The target is a bacterial cupin: MMKNIFENLEYPKGETQEKIDDLFSGKSFRVERILSGGQVSSEWYNQEKEEWVCLLQGEAKLEYENGSILSLQKGDILFIPAHQKHKVIYTSEQCIWLCVFEK

The starting binder is a nanobody (VHH): EVQLVESGGGLVQPGRSLTLSCAASGFTIGDTFLTWYRQAPGKQRELVAFIEGRINVQADSVKGRFTISRDNAKNSIYLQMNSLRPEDTALYYCAAVPQVHSVSSPQNGYWGQGTQVTVSS

Computed backbone of the complex, before any changes:
Amino acid sequence: MMKNIFENLEYPKGETQEKIDDLFSGKSFRVERILSGGQVSSEWYNQEKEEWVCLLQGEAKLEYENGSILSLQKGDILFIPAHQKHKVIYTSEQCIWLCVFEK
Amino acid sequence: EVQLVESGGGLVQPGRSLTLSCAASGFTIGDTFLTWYRQAPGKQRELVAFIEGRINVQADSVKGRFTISRDNAKNSIYLQMNSLRPEDTALYYCAAVPQVHSVSSPQNGYWGQGTQVTVSS
């Protein structure tokens, strides 16, 4: 298990790739660290469970199904309800995400 | 009155190139966030590219073929479309949409009327 979320930062080089590290898996929720580097989604994410997200490093933009464009910077927190379709349309290089998912 | 007017669409053969223009009036585009979208019949609107300051991003489906650019002297943005394919057939819109801090905010902004691009033999 990783003790420091800023360790072992092996950013992916592919445009659609993310590196996902499991940090914790409990009965009610799980926690992931996601590393991205200039990624744009090829598909819409449509999750069955709630997600809480914090962008720890970098910047990003998300597109929502209603057409809204959300701009995220370091430290920004976002709650994504179940079935809220979203797509990552931009990340800067070397983004670090902390994500909490309802189980 | 804020307006965005697209032009440059048309019928082209596969493999050819086309340049779309979007002229803004009623505001100065500067370094603001500006986008190109497209929508084919029966499909959802798709973000194709955006520009903000020096950042240029193209959607995965058009990366390497399309390039967005800005000319502040003409208060316009452009979409250079190379190696066109039949699946690029769509109505293309430019837009000046605000970036929001909350996913629950309704999208507000200015949208052009669109210019049709048809890629066919």
């Amino acid at each position: 298990m990783m003790k420091n979320i800023f360790e072992n930062l092996e950013y992916p080089k592919g445009e659609t790739q993310e590196k996902i590290d499991d940090l914790f898996s409990g009965k009610s929720f799980r926690v992931e660290r996601i590393l991205s580097g200039g990624q744009v989604s090829s598909e819409w994410y449509n999750q069955e469970k709630e997600e809480w997200v914090c962008l720890l490093q970098g910047e990003a933009k998300l597109e929502y199904e209603n057409g809204s464009i959300l701009s995220l910077q370091k430290g920004d927190i976002l709650f994504i309800p179940a079935h809220q379709k979203h797509k990552v349309i931009y990340t800067s290089e070397q983004c670090i995400w902390l994500c909490v998912f309802e189980k | 009155e804020v307006q965005l007017v697209e032009s440059g669409g048309g019928l082209v053969q596969p493999g050819r190139s086309l340049t779309l223009s979007c002229a803004a009036s009623g505001f100065t585009i500067g370094d603001t966030f500006l986008t190109w979208y497209r929508q084919a019949p029966g499909k959802q609107r798709e973000l194709v590219a955006f520009i903000e300051g020096r950042i240029n991003v193209q959607a995965d489906s058009v990366k390497g073929r399309f390039t967005i650019s800005r000319d502040n002297a003409k208060n316009s943005i452009y979409l250079q479309m190379n190696s066109l394919r039949p699946e690029d057939t769509a109505l293309y819109y430019c837009a000046a949409v605000p970036q929001v801090h909350s996913v629950s905010s309704p999208q507000n902004g200015y949208w052009g009327q669109g210019t049709q691009v048809t890629v066919s033999s």

The site lies across the target's β-strands and neighboring loops. Target K61 and E63 supply charge, I69, L70, I89 and Y90 offer nonpolar surface, and the stretch around S68 presents backbone for hydrogen bonding. The nanobody meets it with all three CDRs and part of its framework.

All structures here are computed, and every verdict on binding is a prediction drawn from a modeled interface, not a measurement. Numbering runs sequentially along each chain, without an antibody scheme, and mutations always belong to the binder. The template is the best design so far.

## Round 1: Q107P

On a first look, Q107P seems to hurt predicted binding. In CDR3, Q107 rests against target G67. Proline removes a backbone NH and restricts the loop, but the variant cannot be placed reliably, so the cause is unclear. The starting design remains the template.

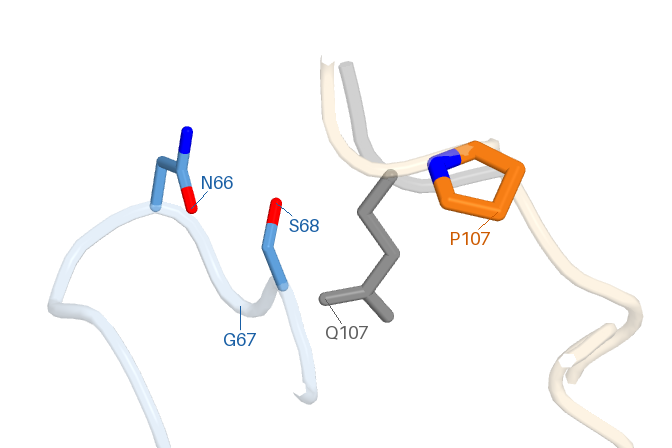
Q107P laid onto the earlier pose, with the old side chain gray, the new one orange, and target N66, G67 and S68 blue. Each close-up shows one of several predicted models, with close polar atoms joined by dashes; the text follows the consensus of the predictions, so the two can differ.

## Round 2: V103F

V103F registers no real predicted change from the template. The CDR3 valine touches target Y64 and Q84, and phenylalanine extends that reach to L78, F79 and I80. Covering more surface brings no evident advantage here, and the mutation is dropped.

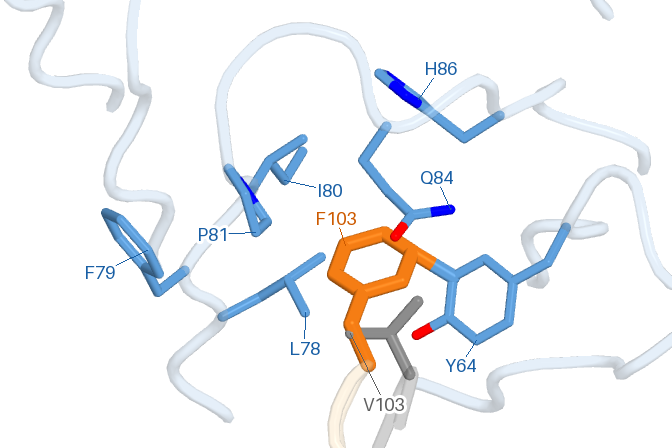
V103F among target Y64, L78, F79, I80 and Q84.

## Round 3: F33I, V57M, Q99M

The short version for F33I, V57M and Q99M: binding is predicted to be worse. In the template, F33 of CDR1 lies on target K61 and I69, V57 of CDR2 meets target Y90, and Q99 of CDR3 hydrogen-bonds to target K61. The variant has no dependable pose, and no single mutation can be blamed. All are discarded.

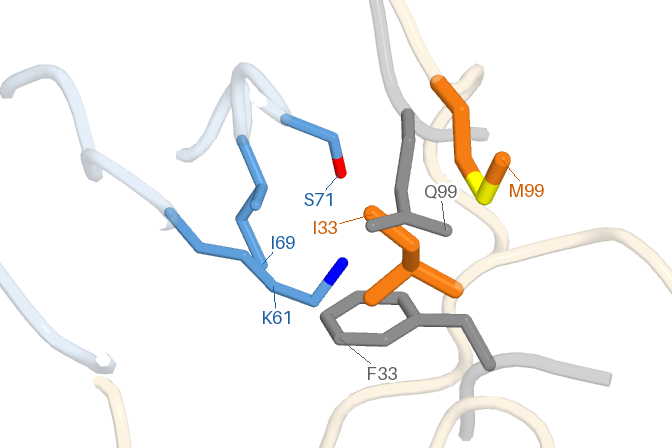
F33I and Q99M near target K61, I69 and S71.

## Round 4: V97S

Relative to the template, V97S makes the predicted interaction weaker. V97, early in CDR3, only grazes target I69. Serine trades nonpolar bulk for a hydroxyl, but the modeled placement is too uncertain to show whether it finds a partner. The template stands.

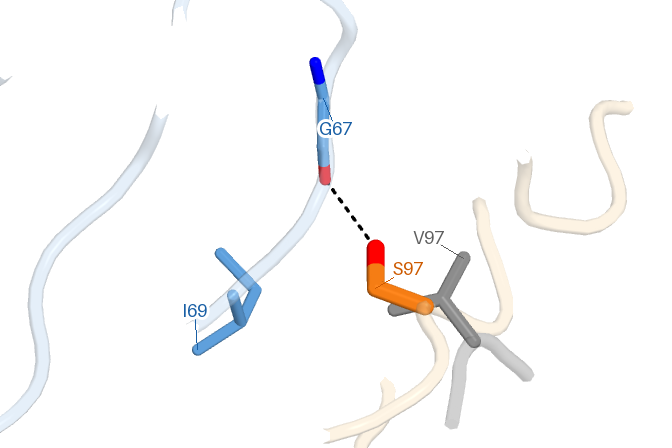
V97S beside target G67 and I69.

## Round 5: F33L, Q107P

With F33L and Q107P, the binder's predicted affinity holds about steady. L33 keeps the contacts with target K61 and I69, while P107 merely brushes target N66 and S68. Framework Y37 gains a hydrogen bond to target E63, and binder Q99 loses its bond to target K61. Since Q107P alone fares worse, leucine appears to compensate. The pair is not adopted.

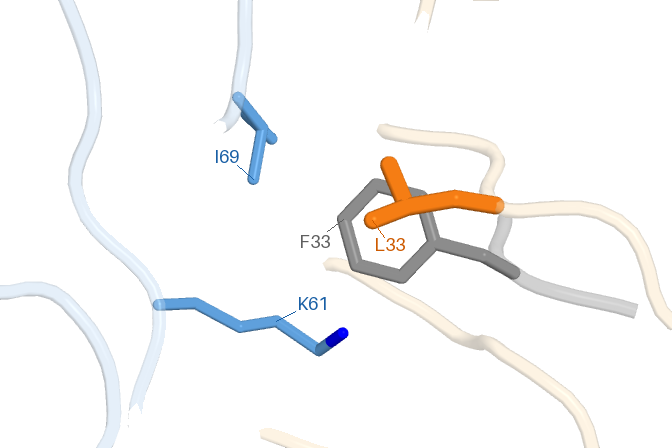
F33L against target K61 and I69.

## Round 6: F33L, V97S, G109V

Taken together, F33L, V97S and G109V seem to help predicted binding. L33 again covers target K61 and I69, and S97 hydrogen-bonds to the backbone of that isoleucine. In CDR3, V109 settles on target G67 and S68, where glycine had no lasting contact. Binder Y37 bonds to target E63 and the G67 backbone, although binder Q99 and V100 lose their bonds to the target.

Serine alone is a setback in round 4, so its value apparently depends on its neighbors. All three mutations enter the template.

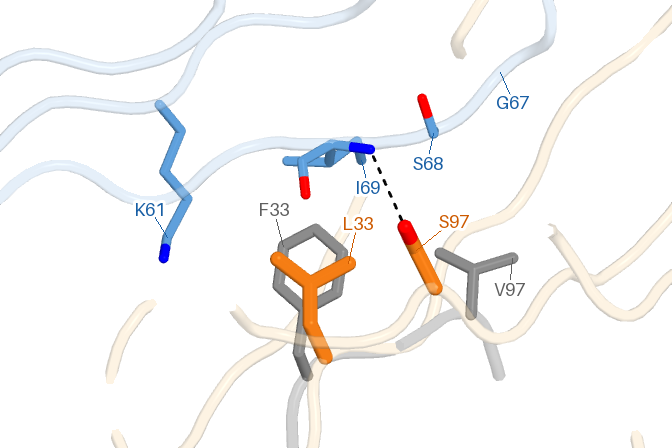
F33L and V97S with target K61, G67, S68 and I69.

## Round 7: L33F, S97V, P106A

L33F, S97V and P106A register a predicted regression from the template. F33 touches the same residues as leucine, but V97 forfeits the bond to the target I69 backbone. In CDR3, A106 gives up proline's packing against target Y64 and Q84. Either loss could contribute, and the set is rejected.

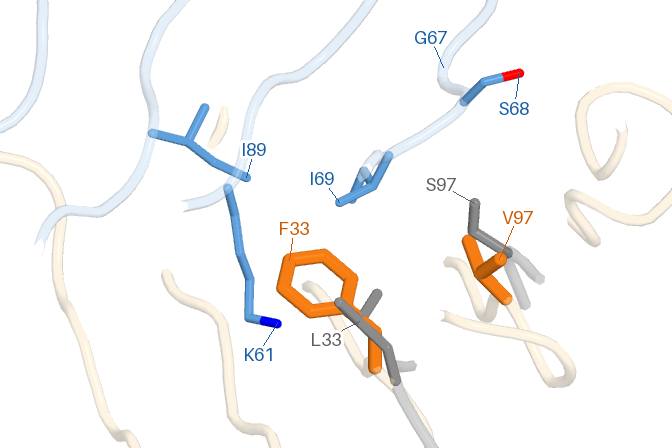
L33F and S97V near target K61, G67, S68, I69 and I89.

## Round 8: Q107H

In short, Q107H is predicted to improve binding. In the current template, Q107 makes backbone hydrogen bonds with target N66 and S68. Histidine preserves them, lies along target S68, I69 and L70, and adds a bond to the I69 backbone. A flat ring with polar nitrogens plausibly suits a strand offering both packing surface and bonding partners. Binder E52 also gains a bond to target S71. H107 joins the template.

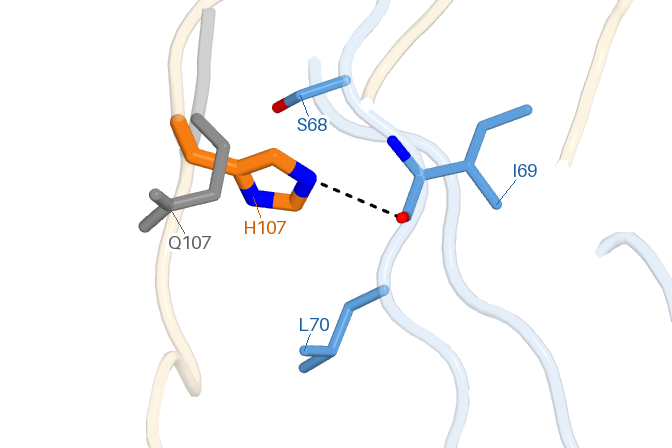
Q107H alongside target S68, I69 and L70.

## Round 9: S97R

Compared with the template, S97R weakens the modeled interaction. Arginine leans on target I69, but its hydrogen bond goes to the backbone of G67 instead of I69. Binder P106 loses target Y64 and Q84, and binder E52 loses target S71. The long side chain may shift the fit, at a cost that a new salt bridge from framework R45 to target E63 does not repay. S97 stays.

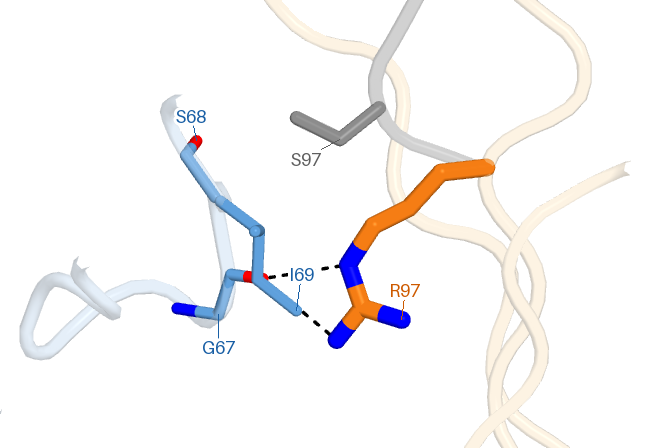
S97R next to target G67, S68 and I69.

## Round 10: E52D, V109K

When the binder takes E52D and V109K, its predicted affinity falls sharply. In CDR2, the shorter aspartate retains the salt bridge to target K61 but not the bond to S71. K109 finds no stable partner, abandoning valine's contacts with target N66, G67 and S68. Binder Y37 also loses its bond to target E63, and binder F50 leaves target Y90. The two mutations' effects cannot be separated, and neither is kept.

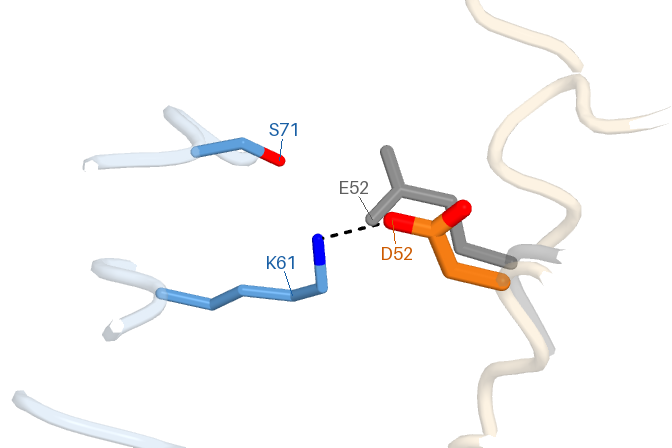
E52D facing target K61 and S71.

## Round 11: S105V, P106I

At a glance, S105V with P106I seems to hurt predicted binding. In CDR3, S105 skims target Y64 and L70, whereas valine makes no consistent contact. I106 holds target Y64 but loses Q84, and binder H107 no longer bonds to the target I69 backbone. Two β-branched residues may favor a different loop shape. The template is unchanged.

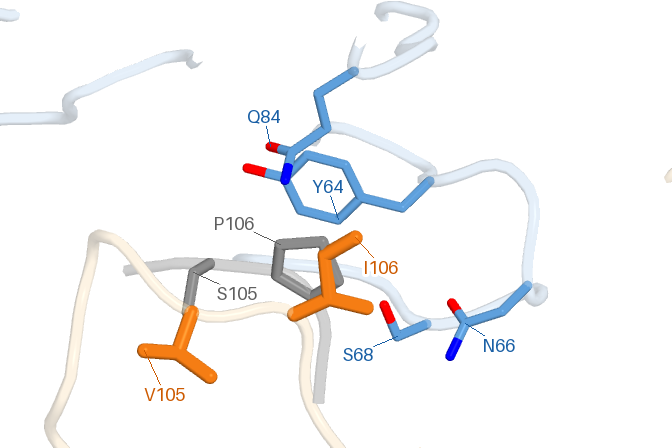
S105V and P106I near target Y64, N66, S68 and Q84.

## Round 12: P106A

P106A alone counts as a predicted step back from the template. Alanine loses proline's contacts with target Y64 and Q84, and neighboring binder H107 loses its backbone bond to target N66. In line with rounds 7 and 11, this suggests that the ring both supplies packing and shapes the loop. P106 stays.

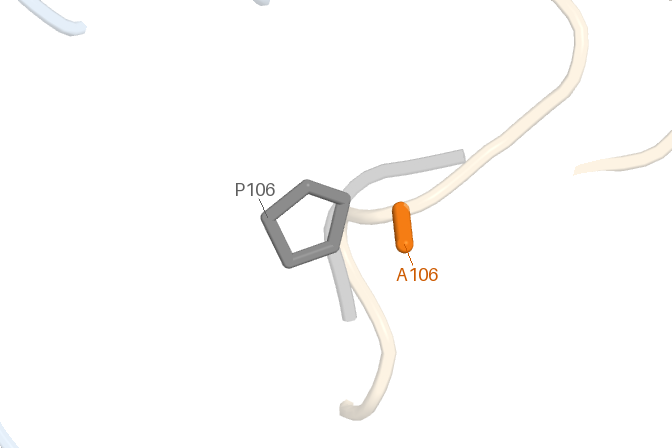
P106A, with the old binder laid onto the new pose and no target residue near enough to draw.

## Round 13: T35Q, F50Y, I55V

The short version for T35Q, F50Y and I55V: binding is expected to be much worse. T35 of CDR1 lightly touches target I69. In CDR2, F50 and I55 cover target K61 and Y90, with F50 also reaching target I89. Added polarity and altered bulk could disturb this patch, but without a trustworthy pose that remains conjecture. None is retained.

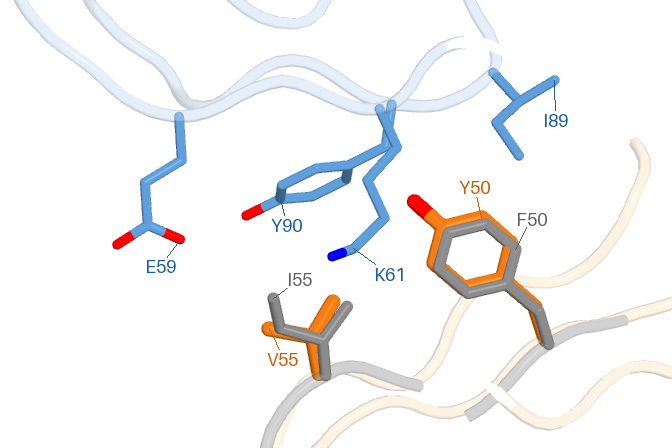
F50Y and I55V laid onto the earlier pose, by target E59, K61, I89 and Y90.

## Round 14: E52N, S97H, H107N

Relative to the template, E52N, S97H and H107N make the predicted interaction far weaker. They remove the charge paired with target K61, the hydroxyl bonded to target I69, and the ring lying along target S68 to L70. Any of these might matter, but the variant's position is unresolved. The template stands.

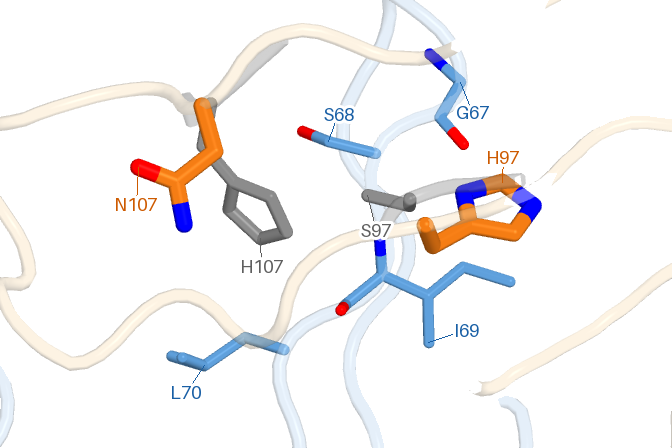
H107N and S97H laid onto the earlier pose, by target G67, S68, I69 and L70.

## Round 15: P98F, H107P

With P98F and H107P, the binder's predicted affinity rises. Neither residue at CDR3 position 98 holds a contact with the target. P107 surrenders histidine's hydrogen bonds but keeps its packing against target S68, I69 and L70 and adds Y64. Binder T35 and S97 close in on target I69.

Proline at 107 brings no gain in rounds 1 and 5, so its fit here may depend on the intervening mutations or on an indirect effect of F98. Both mutations enter the template, and neither can be credited alone.

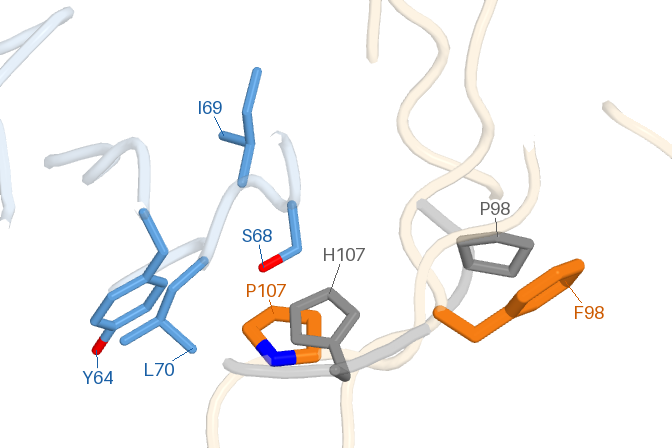
H107P and P98F with target Y64, S68, I69 and L70.

## Round 16: I55L, S97G, V109T

Taken together, I55L, S97G and V109T seem to hurt predicted binding badly. L55 keeps target Y90 but loses K61. G97 has no side chain to bond with or rest on target I69, and T109 exchanges packing for a hydrogen bond at target S68. Binder L33 also slips off target K61. The combined losses probably outweigh the new bond, and the set is rejected.

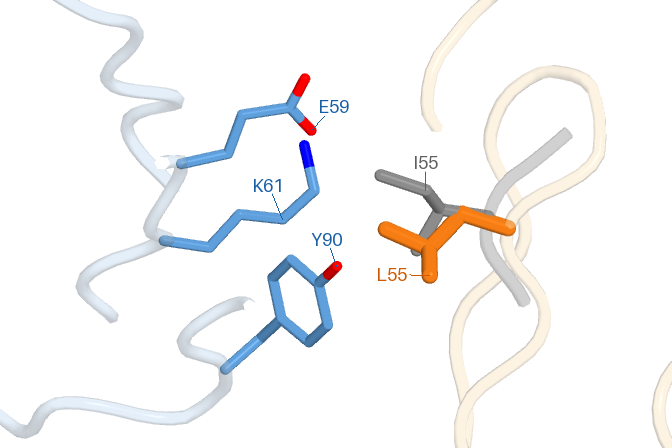
I55L beside target E59, K61 and Y90.

## The resulting design

The best design is the round 15 template, carrying F33L, V97S, P98F, Q107P and G109V. It is predicted to bind far better than the start, with moderate confidence in the modeled interface.

Its sequence is: EVQLVESGGGLVQPGRSLTLSCAASGFTIGDTLLTWYRQAPGKQRELVAFIEGRINVQADSVKGRFTISRDNAKNSIYLQMNSLRPEDTALYYCAASFQVHSVSSPPNVYWGQGTQVTVSS

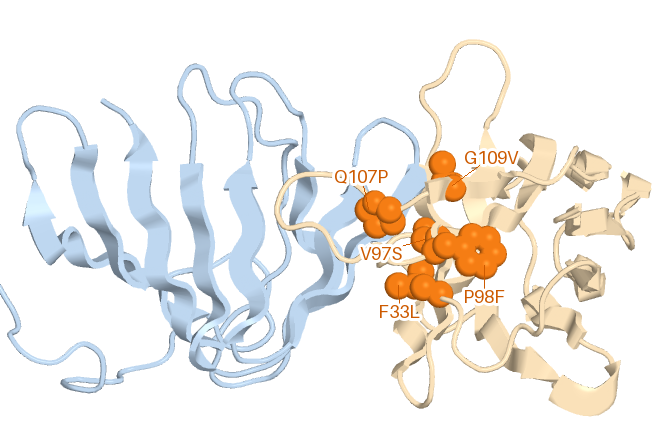
The final complex, with the target pale blue, the binder pale orange, and side chains that differ from the start as orange spheres.

## What the target wants

Around target K61, I89 and Y90, the predictions favor nonpolar cover beside a negative charge. Binder L33, F50 and I55 surround the lysine, while E52 pairs with its charge and reaches target S71. Framework Y37 and L47 attend to target E63.

Along target G67 to S71, they favor compact side chains and hydrogen bonds to the backbone. Binder S97 and Q99 supply such bonds, V109 rests on target S68, and the prolines at 106 and 107 meet target Y64. Histidine also serves at 107. Context matters, since neither S97 nor P107 helps when placed alone in the starting design.

The predictions argue against arginine at binder position 97 and against replacing P106. Less certainly, because the evidence comes from combined mutations, they disfavor shortening or neutralizing E52, making position 109 polar, and altering T35, F50 and I55. Extra bulk at 103 earns nothing, suggesting that close fit along the strand matters more than added surface.